Engineer: The target is a CopY family transcriptional regulator from Actinomycetes.

Target sequence: MGNRRWQPVREFGELEMAIMNVMWAGDGPYVVREVRERMDYERPVAYTTVMTVMNILHRKGVLHRDKVGRAWRYWPVEAREEHDARLMAEALRSGGDENLTMRRFLERVSDDEMKSLRSALLDASSRRLAVRYLPASRMTTLSGS

Starting minibinder sequence: GYNFSPRDSRRIFEMLGRRAEERIAALEAARASGAPAAEIRRIEHELEEIESQLFNRIIRRNLQ

Here is the predicted structure of the unmutated complex.
Amino acid sequence: MGNRRWQPVREFGELEMAIMNVMWAGDGPYVVREVRERMDYERPVAYTTVMTVMNILHRKGVLHRDKVGRAWRYWPVEAREEHDARLMAEALRSGGDENLTMRRFLERVSDDEMKSLRSALLDASSRRLAVRYLPASRMTTLSGS
Amino acid sequence: GYNFSPRDSRRIFEMLGRRAEERIAALEAARASGAPAAEIRRIEHELEEIESQLFNRIIRRNLQ
Repeated sequence: MGNRRWQPVREFGELEMAIMNVMWAGDGPYVVREVRERMDYERPVAYTTVMTVMNILHRKGVLHRDKVGRAWRYWPVEAREEHDARLMAEALRSGGDENLTMRRFLERVSDDEMKSLRSALLDASSRRLAVRYLPASRMTTLSGS
Repeated sequence: GYNFSPRDSRRIFEMLGRRAEERIAALEAARASGAPAAEIRRIEHELEEIESQLFNRIIRRNLQ
């Protein structure tokens, strides 16, 4: 395959990202007015614009919402780290040589990041092995409740 | 209802948006001046009504 498709690494427009930065920075859930007040955006944004974009994010499956009293409150479906991990996985899979790409990524991480990465890899491996090697009697599924 | 033109629907939405901005500004002013809790609650209720109408119009547009 001679033509390699490259997609941008971001999923959101500027205004959507400004809203998601509020969502990911705080403990939420937030009503529309609270998001507008917290946005790091140099120009004022109309209340209805923020409301409209938050509804768009909900339709995209990016935000949950519920109604408390007469107000709608919103919070993210996934943490920023999950969003970023998905983009990283896409970049790795869309590249040419995955092994070389991973090696070059590891050359760029700091010593502290390397320690964190090693810990995460060991933890992920241990979880996979524990699931596969549990006795059948101990692998009773907890789903289906 | 269903005979509203797109321009009429946009105009109503923009009018409600301006009313919401006026109520937000009034709420902020009332809080800053130490207005009675009953007045603050009244402004909040008016804003909630406008927000409900705006939200319902957004939902109806997105179902088309």

Analyst: Every structure and every effect on binding here is computed, not measured.

Engineer: My colleague thinks the binder with E21K/I59H binds more poorly than the starting design, our reference. Is that true?

Analyst: Yes, far more poorly by prediction, with no reliable binding pose. The binder's E21, on helix 1, forms a salt bridge with target R36 and a hydrogen bond to the backbone of target Y47. Lysine would put a positive charge beside that arginine. I59, on helix 2, only grazes target N55 and R65, so I suspect E21K, though the edits aren't separated.

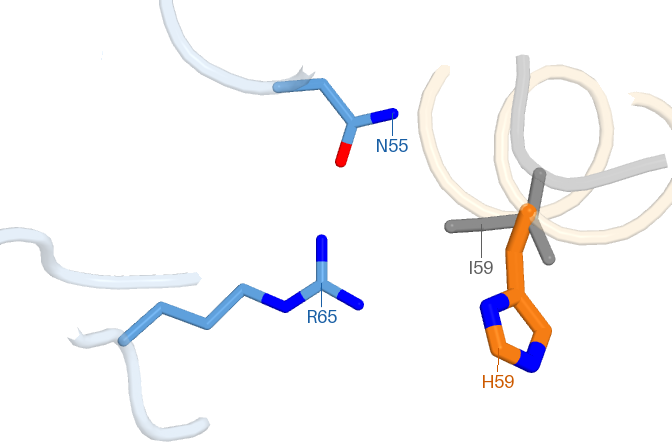
I59H near target N55 and R65, with the old side chain gray, the new one orange and target residues blue. Each close-up shows one of several predicted models, with close polar atoms joined by dashes; some don't hold up in repeat predictions, and the text doesn't count them.

Engineer: Would E21K/I58H compromise the binder's hold?

Analyst: Yes, severely in the prediction, which finds no dependable pose. Besides the same charge reversal, this candidate puts a polar ring in place of I58, which rests against target M51 and N55. Either edit could be responsible.

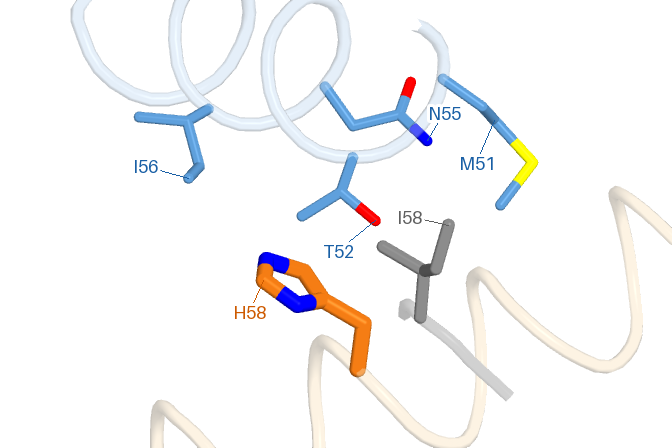
I58H with target M51, T52, N55 and I56.

Engineer: Verdict on L47T?

Analyst: Predicted to be very detrimental, with no settled pose. L47, on helix 2, only brushes target R33, so its contacts don't explain this. Threonine is smaller and less favorable in a helix, and may weaken the binder's own fold.

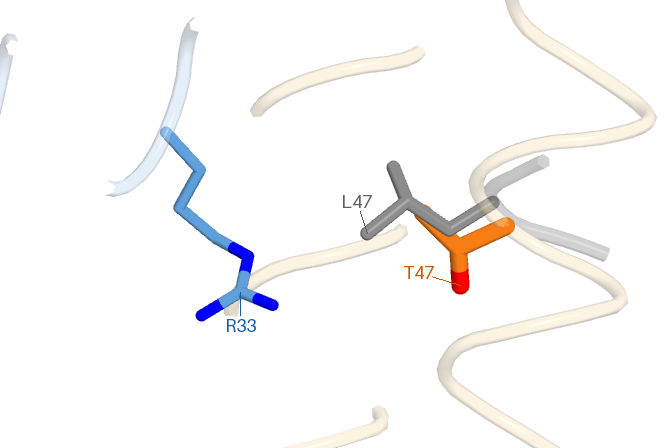
L47T, overlaid on the reference pose, with target R33.

Engineer: Should I prioritize F13M/E21Q when choosing binders to make?

Analyst: No, predicted binding falls sharply and the placement becomes uncertain. Methionine replaces the helix 1 ring that lies against target T48. Glutamine keeps roughly the shape of E21 but has no charge to pair with target R36. That charge may be essential, but F13M could contribute too.

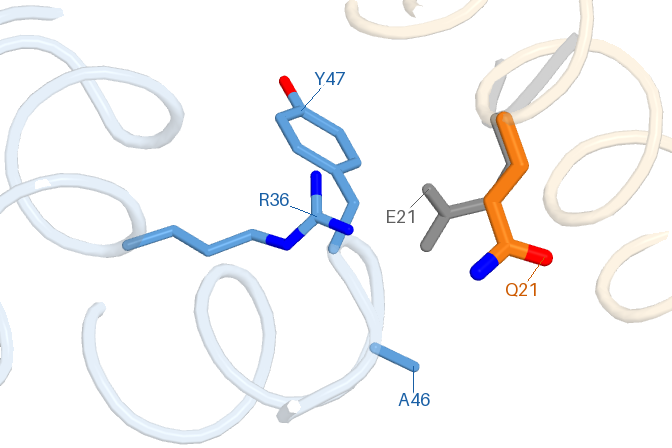
E21Q, overlaid on the reference pose, with target R36, A46 and Y47.

Engineer: Is my colleague right that F13L binds more poorly than the reference?

Analyst: No, predicted binding is comparable. Leucine hardly reaches target T48, where phenylalanine made firm contact. Along helix 2, I59 takes over the contact with target N55 from I58, and N62 leaves target R59. The ring seems dispensable here, but with no gain, the reference keeps F13.

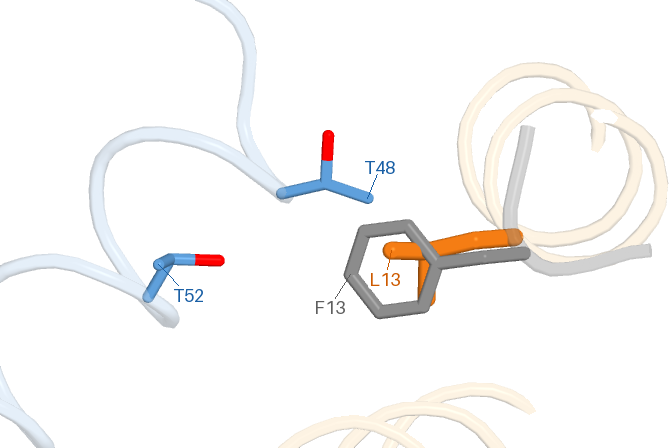
F13L with target T48 and T52.

Engineer: Is A20P/I59L likely to loosen the hold?

Analyst: Yes, the modelled hold is far weaker, with no trustworthy pose. A20 sits within helix 1 against target Y47, and proline there would break a backbone hydrogen bond and could kink the helix just before E21. That seems a likelier cause than the mild swap at I59, on the fringe of the interface.

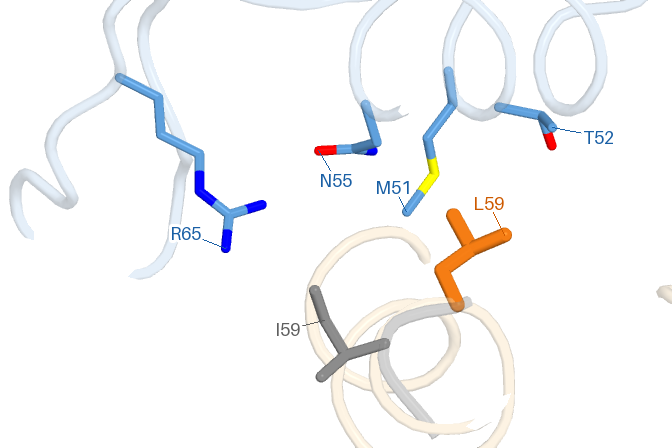
I59L with target M51, T52, N55 and R65.

Engineer: What is the verdict on E48F/S52D?

Analyst: Beneficial by prediction, and it becomes the reference. Both old residues, on helix 2, merely skim target R70, a loop residue. Now F48 lies against that arginine, and D52 forms salt bridges with it and with target K67. Aromatic rings pair well with arginine, and a carboxylate suits this basic patch, so either edit or both may supply the gain.

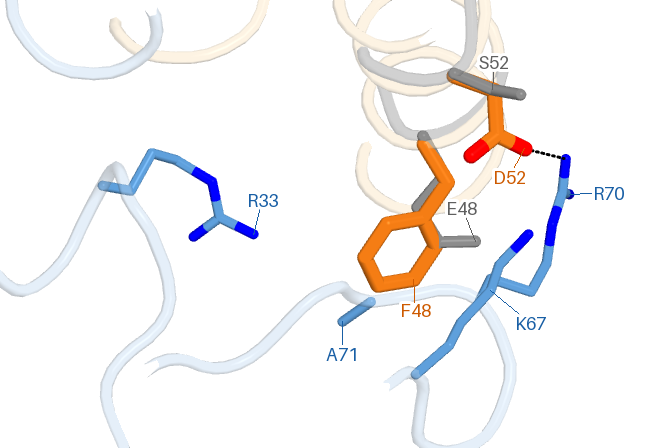
E48F/S52D with target R33, K67, R70 and A71.

Engineer: Does I24L deserve priority?

Analyst: No, predicted binding falls. Leucine meets target R33 and Y47 from helix 1, just as isoleucine does. Elsewhere, the binder's F48 gains contact with target A71 and its E51 with target M51, while its H45 loses a hydrogen bond to target R70. Perhaps the different branching shifts how the binder sits. I24 stays.

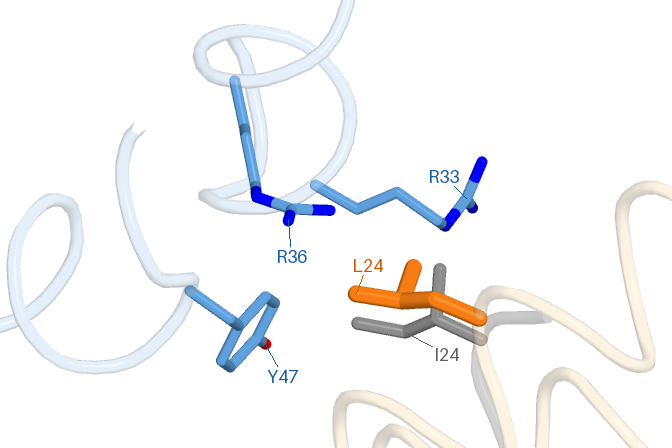
I24L with target R33, R36 and Y47.

Engineer: My colleague expects poorer binding from L47Y/E49A. What is your opinion?

Analyst: The prediction agrees: much poorer, with no clear pose. In this reference L47 nestles against target R33, where tyrosine may be too bulky. Alanine also removes the salt bridge from E49 to target R70. I can't divide the blame.

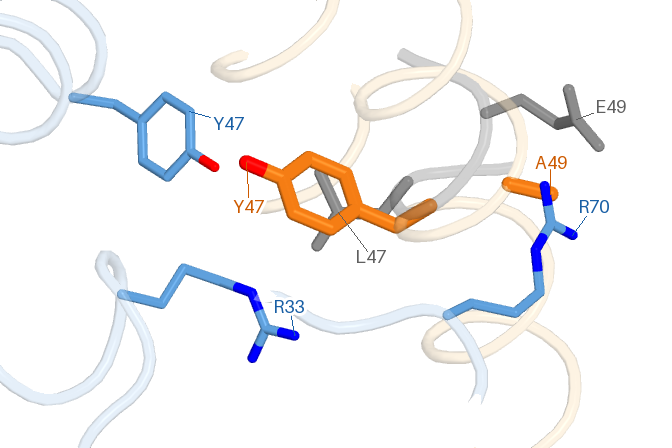
L47Y/E49A, overlaid on the reference pose, with target R33, Y47 and R70.

Engineer: Would E21M/I24L weaken the grip on the target?

Analyst: Yes, the expected loss is large, and no credible pose emerges. I24L alone does less harm and still docks, which points to E21M for the extra damage. Methionine can replace neither the salt bridge to target R36 nor the hydrogen bond to the target's Y47 backbone.

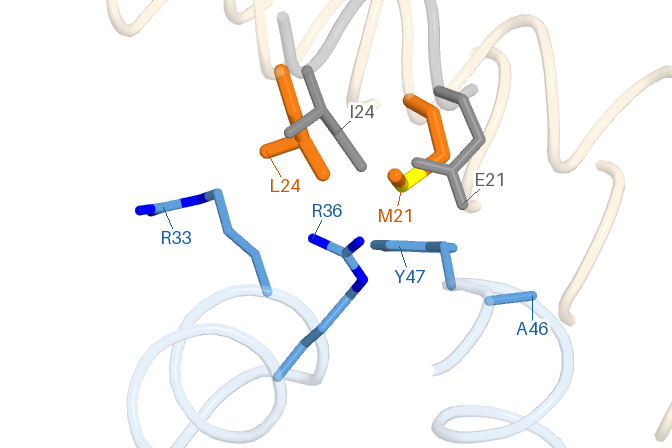
E21M/I24L with target R33, R36, A46 and Y47.

Engineer: Your verdict on R31M/F48M?

Analyst: Strongly detrimental in the prediction. R31, on helix 1, sits near the like charge of target R33, and methionine removes that repulsion without making a lasting contact. M48 still touches target R70, but the binder's H45 loses its hydrogen bond to that residue. A flat ring may steady the arginine better, or R31 may support the binder's fold. The contacts don't fully explain so large a drop.

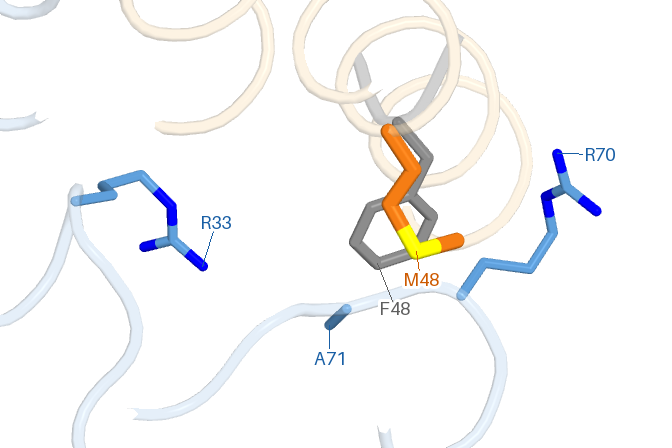
F48M with target R33, R70 and A71.

Engineer: Should A20M go high on my list?

Analyst: There is no particular reason, as predicted binding is about unchanged. Alanine has only a glancing contact with target Y47 in this reference, and methionine leans fully on the ring. There seems to be room, but little reward for filling it, so A20 stays.

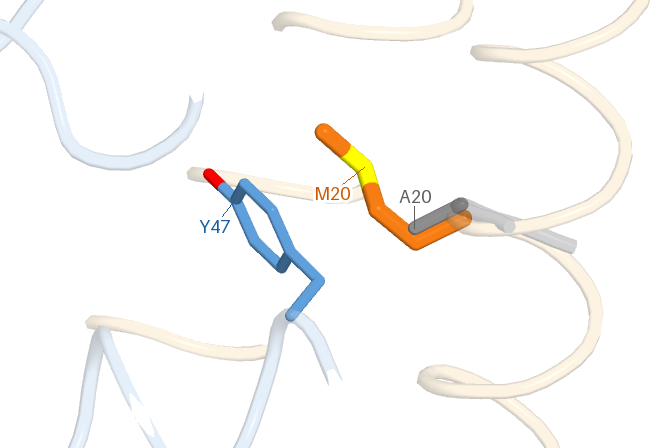
A20M with target Y47.

Engineer: Does D52Y bind more poorly than the reference, as my colleague believes?

Analyst: Yes, far more poorly by prediction, and the pose becomes unreliable. This single edit removes the salt bridges to target K67 and R70. The starting design docks with serine here, so lost charge is probably only part of it, and tyrosine's bulk may crowd the patch.

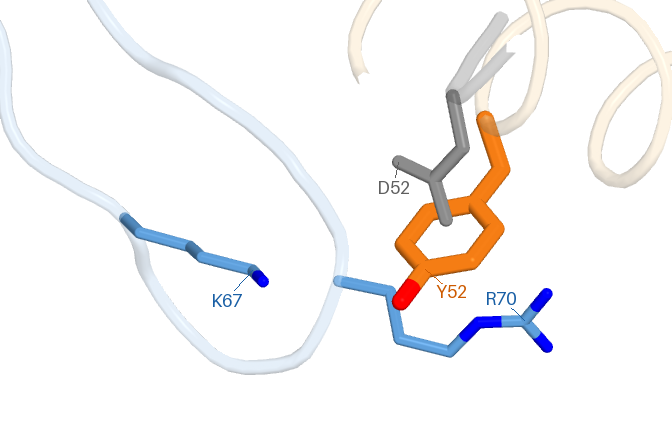
D52Y with target K67 and R70.

Engineer: Would E21R/F55E put the hold at risk?

Analyst: Yes, the computed hold is far weaker, with no convincing pose. Arginine at 21 would face target R36, like charge against like. F55, on helix 2, fits among target M51, N55, R65 and W72, and glutamate would trade that nonpolar contact for a charge that is costly to bury. Either might be enough.

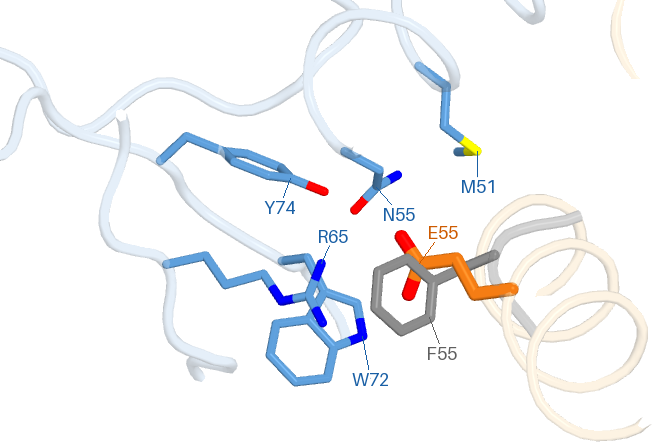
F55E, overlaid on the reference pose, with target M51, N55, R65, W72 and Y74.

Engineer: And the verdict on F48L/E51V?

Analyst: Predicted to be highly detrimental, leaving the placement unresolved. E51, on helix 2, forms a salt bridge with target R33, and both hydrogen-bonds to and lies along target Y47. Valine is too short and nonpolar to do that work. F48L also takes the ring away from target R70, so neither edit can be singled out.

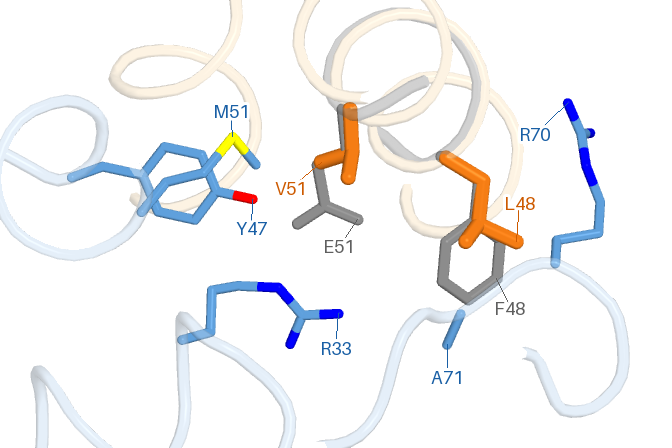
F48L/E51V, overlaid on the reference pose, with target R33, Y47, M51, R70 and A71.

Engineer: Is E21Y/I59Y one to prioritize?

Analyst: No, expected binding drops steeply and no firm pose appears. Tyrosine at 21 can hydrogen-bond, but it is bulky and has no negative charge for target R36. The other tyrosine adds bulk where I59 just reaches target N55 and R65. The result fits a need for E21, though I59Y may share the blame.

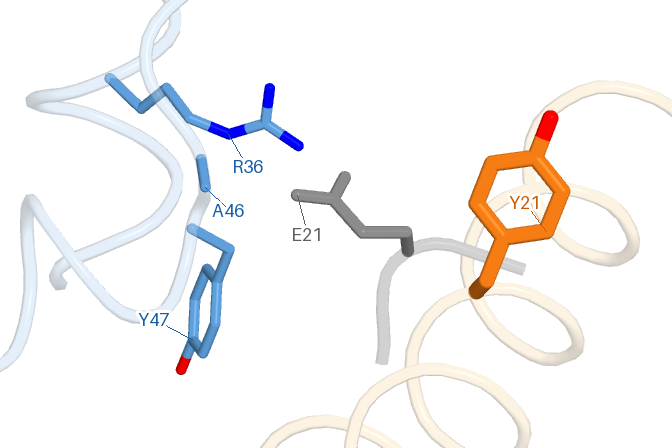
E21Y, overlaid on the reference pose, with target R36, A46 and Y47.

Engineer: My colleague suspects that I58M binds more poorly than the reference. Do you agree?

Analyst: No, it is predicted to bind more strongly, and it becomes the reference. Methionine keeps isoleucine's contacts with target M51 and N55 and also reaches target T52, while the binder's F13 now meets target M51. The longer, flexible side chain probably follows the surface of this target helix more closely.

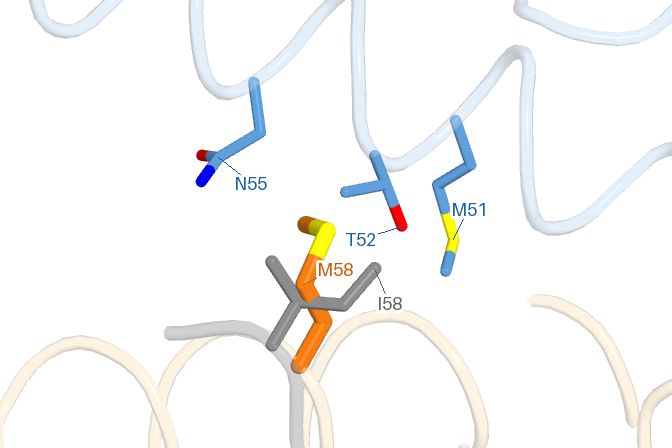
I58M with target M51, T52 and N55.

Engineer: Would F55Y compromise the hold?

Analyst: Yes, greatly, according to the prediction. Phenylalanine lies against target R65 and W72. Tyrosine keeps W72, gives up R65, touches target M51 and hydrogen-bonds to target Y74. The binder's A20 and N62 gain contact with target Y47 and R59 respectively, while its F13 loses target M51. Fitting the hydroxyl may displace the ring or cost more in lost water contacts than the new bond repays, but the contacts alone don't explain the size of the loss. F55 stays.

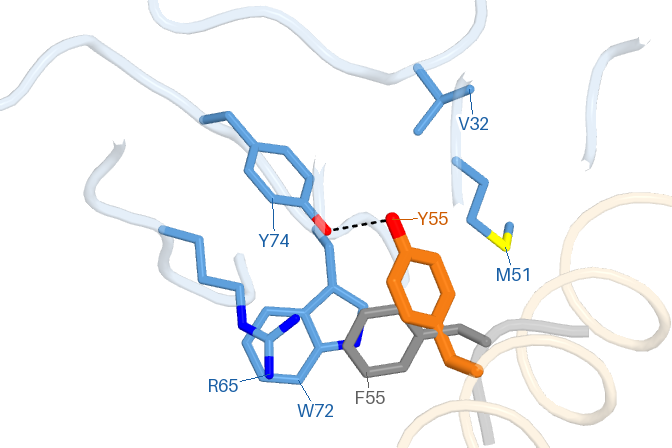
F55Y with target V32, M51, R65, W72 and Y74.

Engineer: Which design is best overall?

Analyst: The one carrying E48F/S52D/I58M. It is predicted to bind far better than the start, with a confidently modelled interface.

Final sequence: GYNFSPRDSRRIFEMLGRRAEERIAALEAARASGAPAAEIRRIEHELFEIEDQLFNRMIRRNLQ

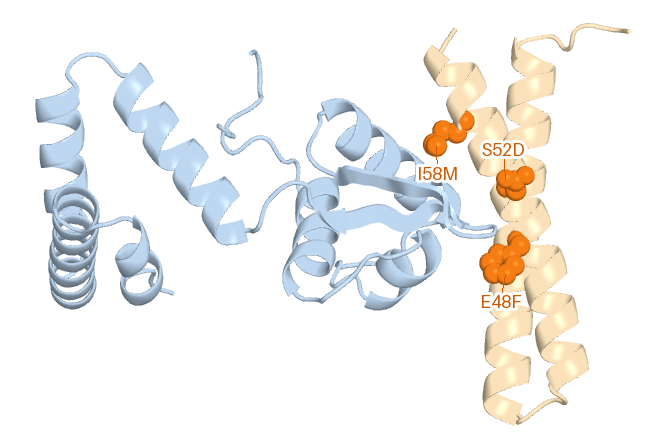
The whole final complex, with the target pale blue, the binder pale orange and side chains that differ from the start as orange spheres.

Engineer: What does this target want from a binder?

Analyst: The predictions favor acidic side chains facing its basic ones: binder E21 at target R36, E51 at R33, E49 at R70 and D52 at K67. Every candidate that replaces one of these is predicted to bind far worse, though only D52 is changed alone. Target R70 also takes a hydrogen bond from binder H45 and appears to suit the ring of F48.

They also favor closely fitted nonpolar side chains: binder I24 against target R33 and Y47, L47 against R33, L54 against Y47, T48 and M51, F55 against R65 and W72, and a flexible M58 across M51, T52 and N55. The binder has more latitude at 13 and 20, where leucine and methionine respectively make little predicted difference.

They argue against leucine at binder position 24, threonine at 47, tyrosine at 52 or 55, and probably against losing the acid at 21 or putting proline in helix 1. An added contact or hydrogen bond does not by itself mean better predicted binding.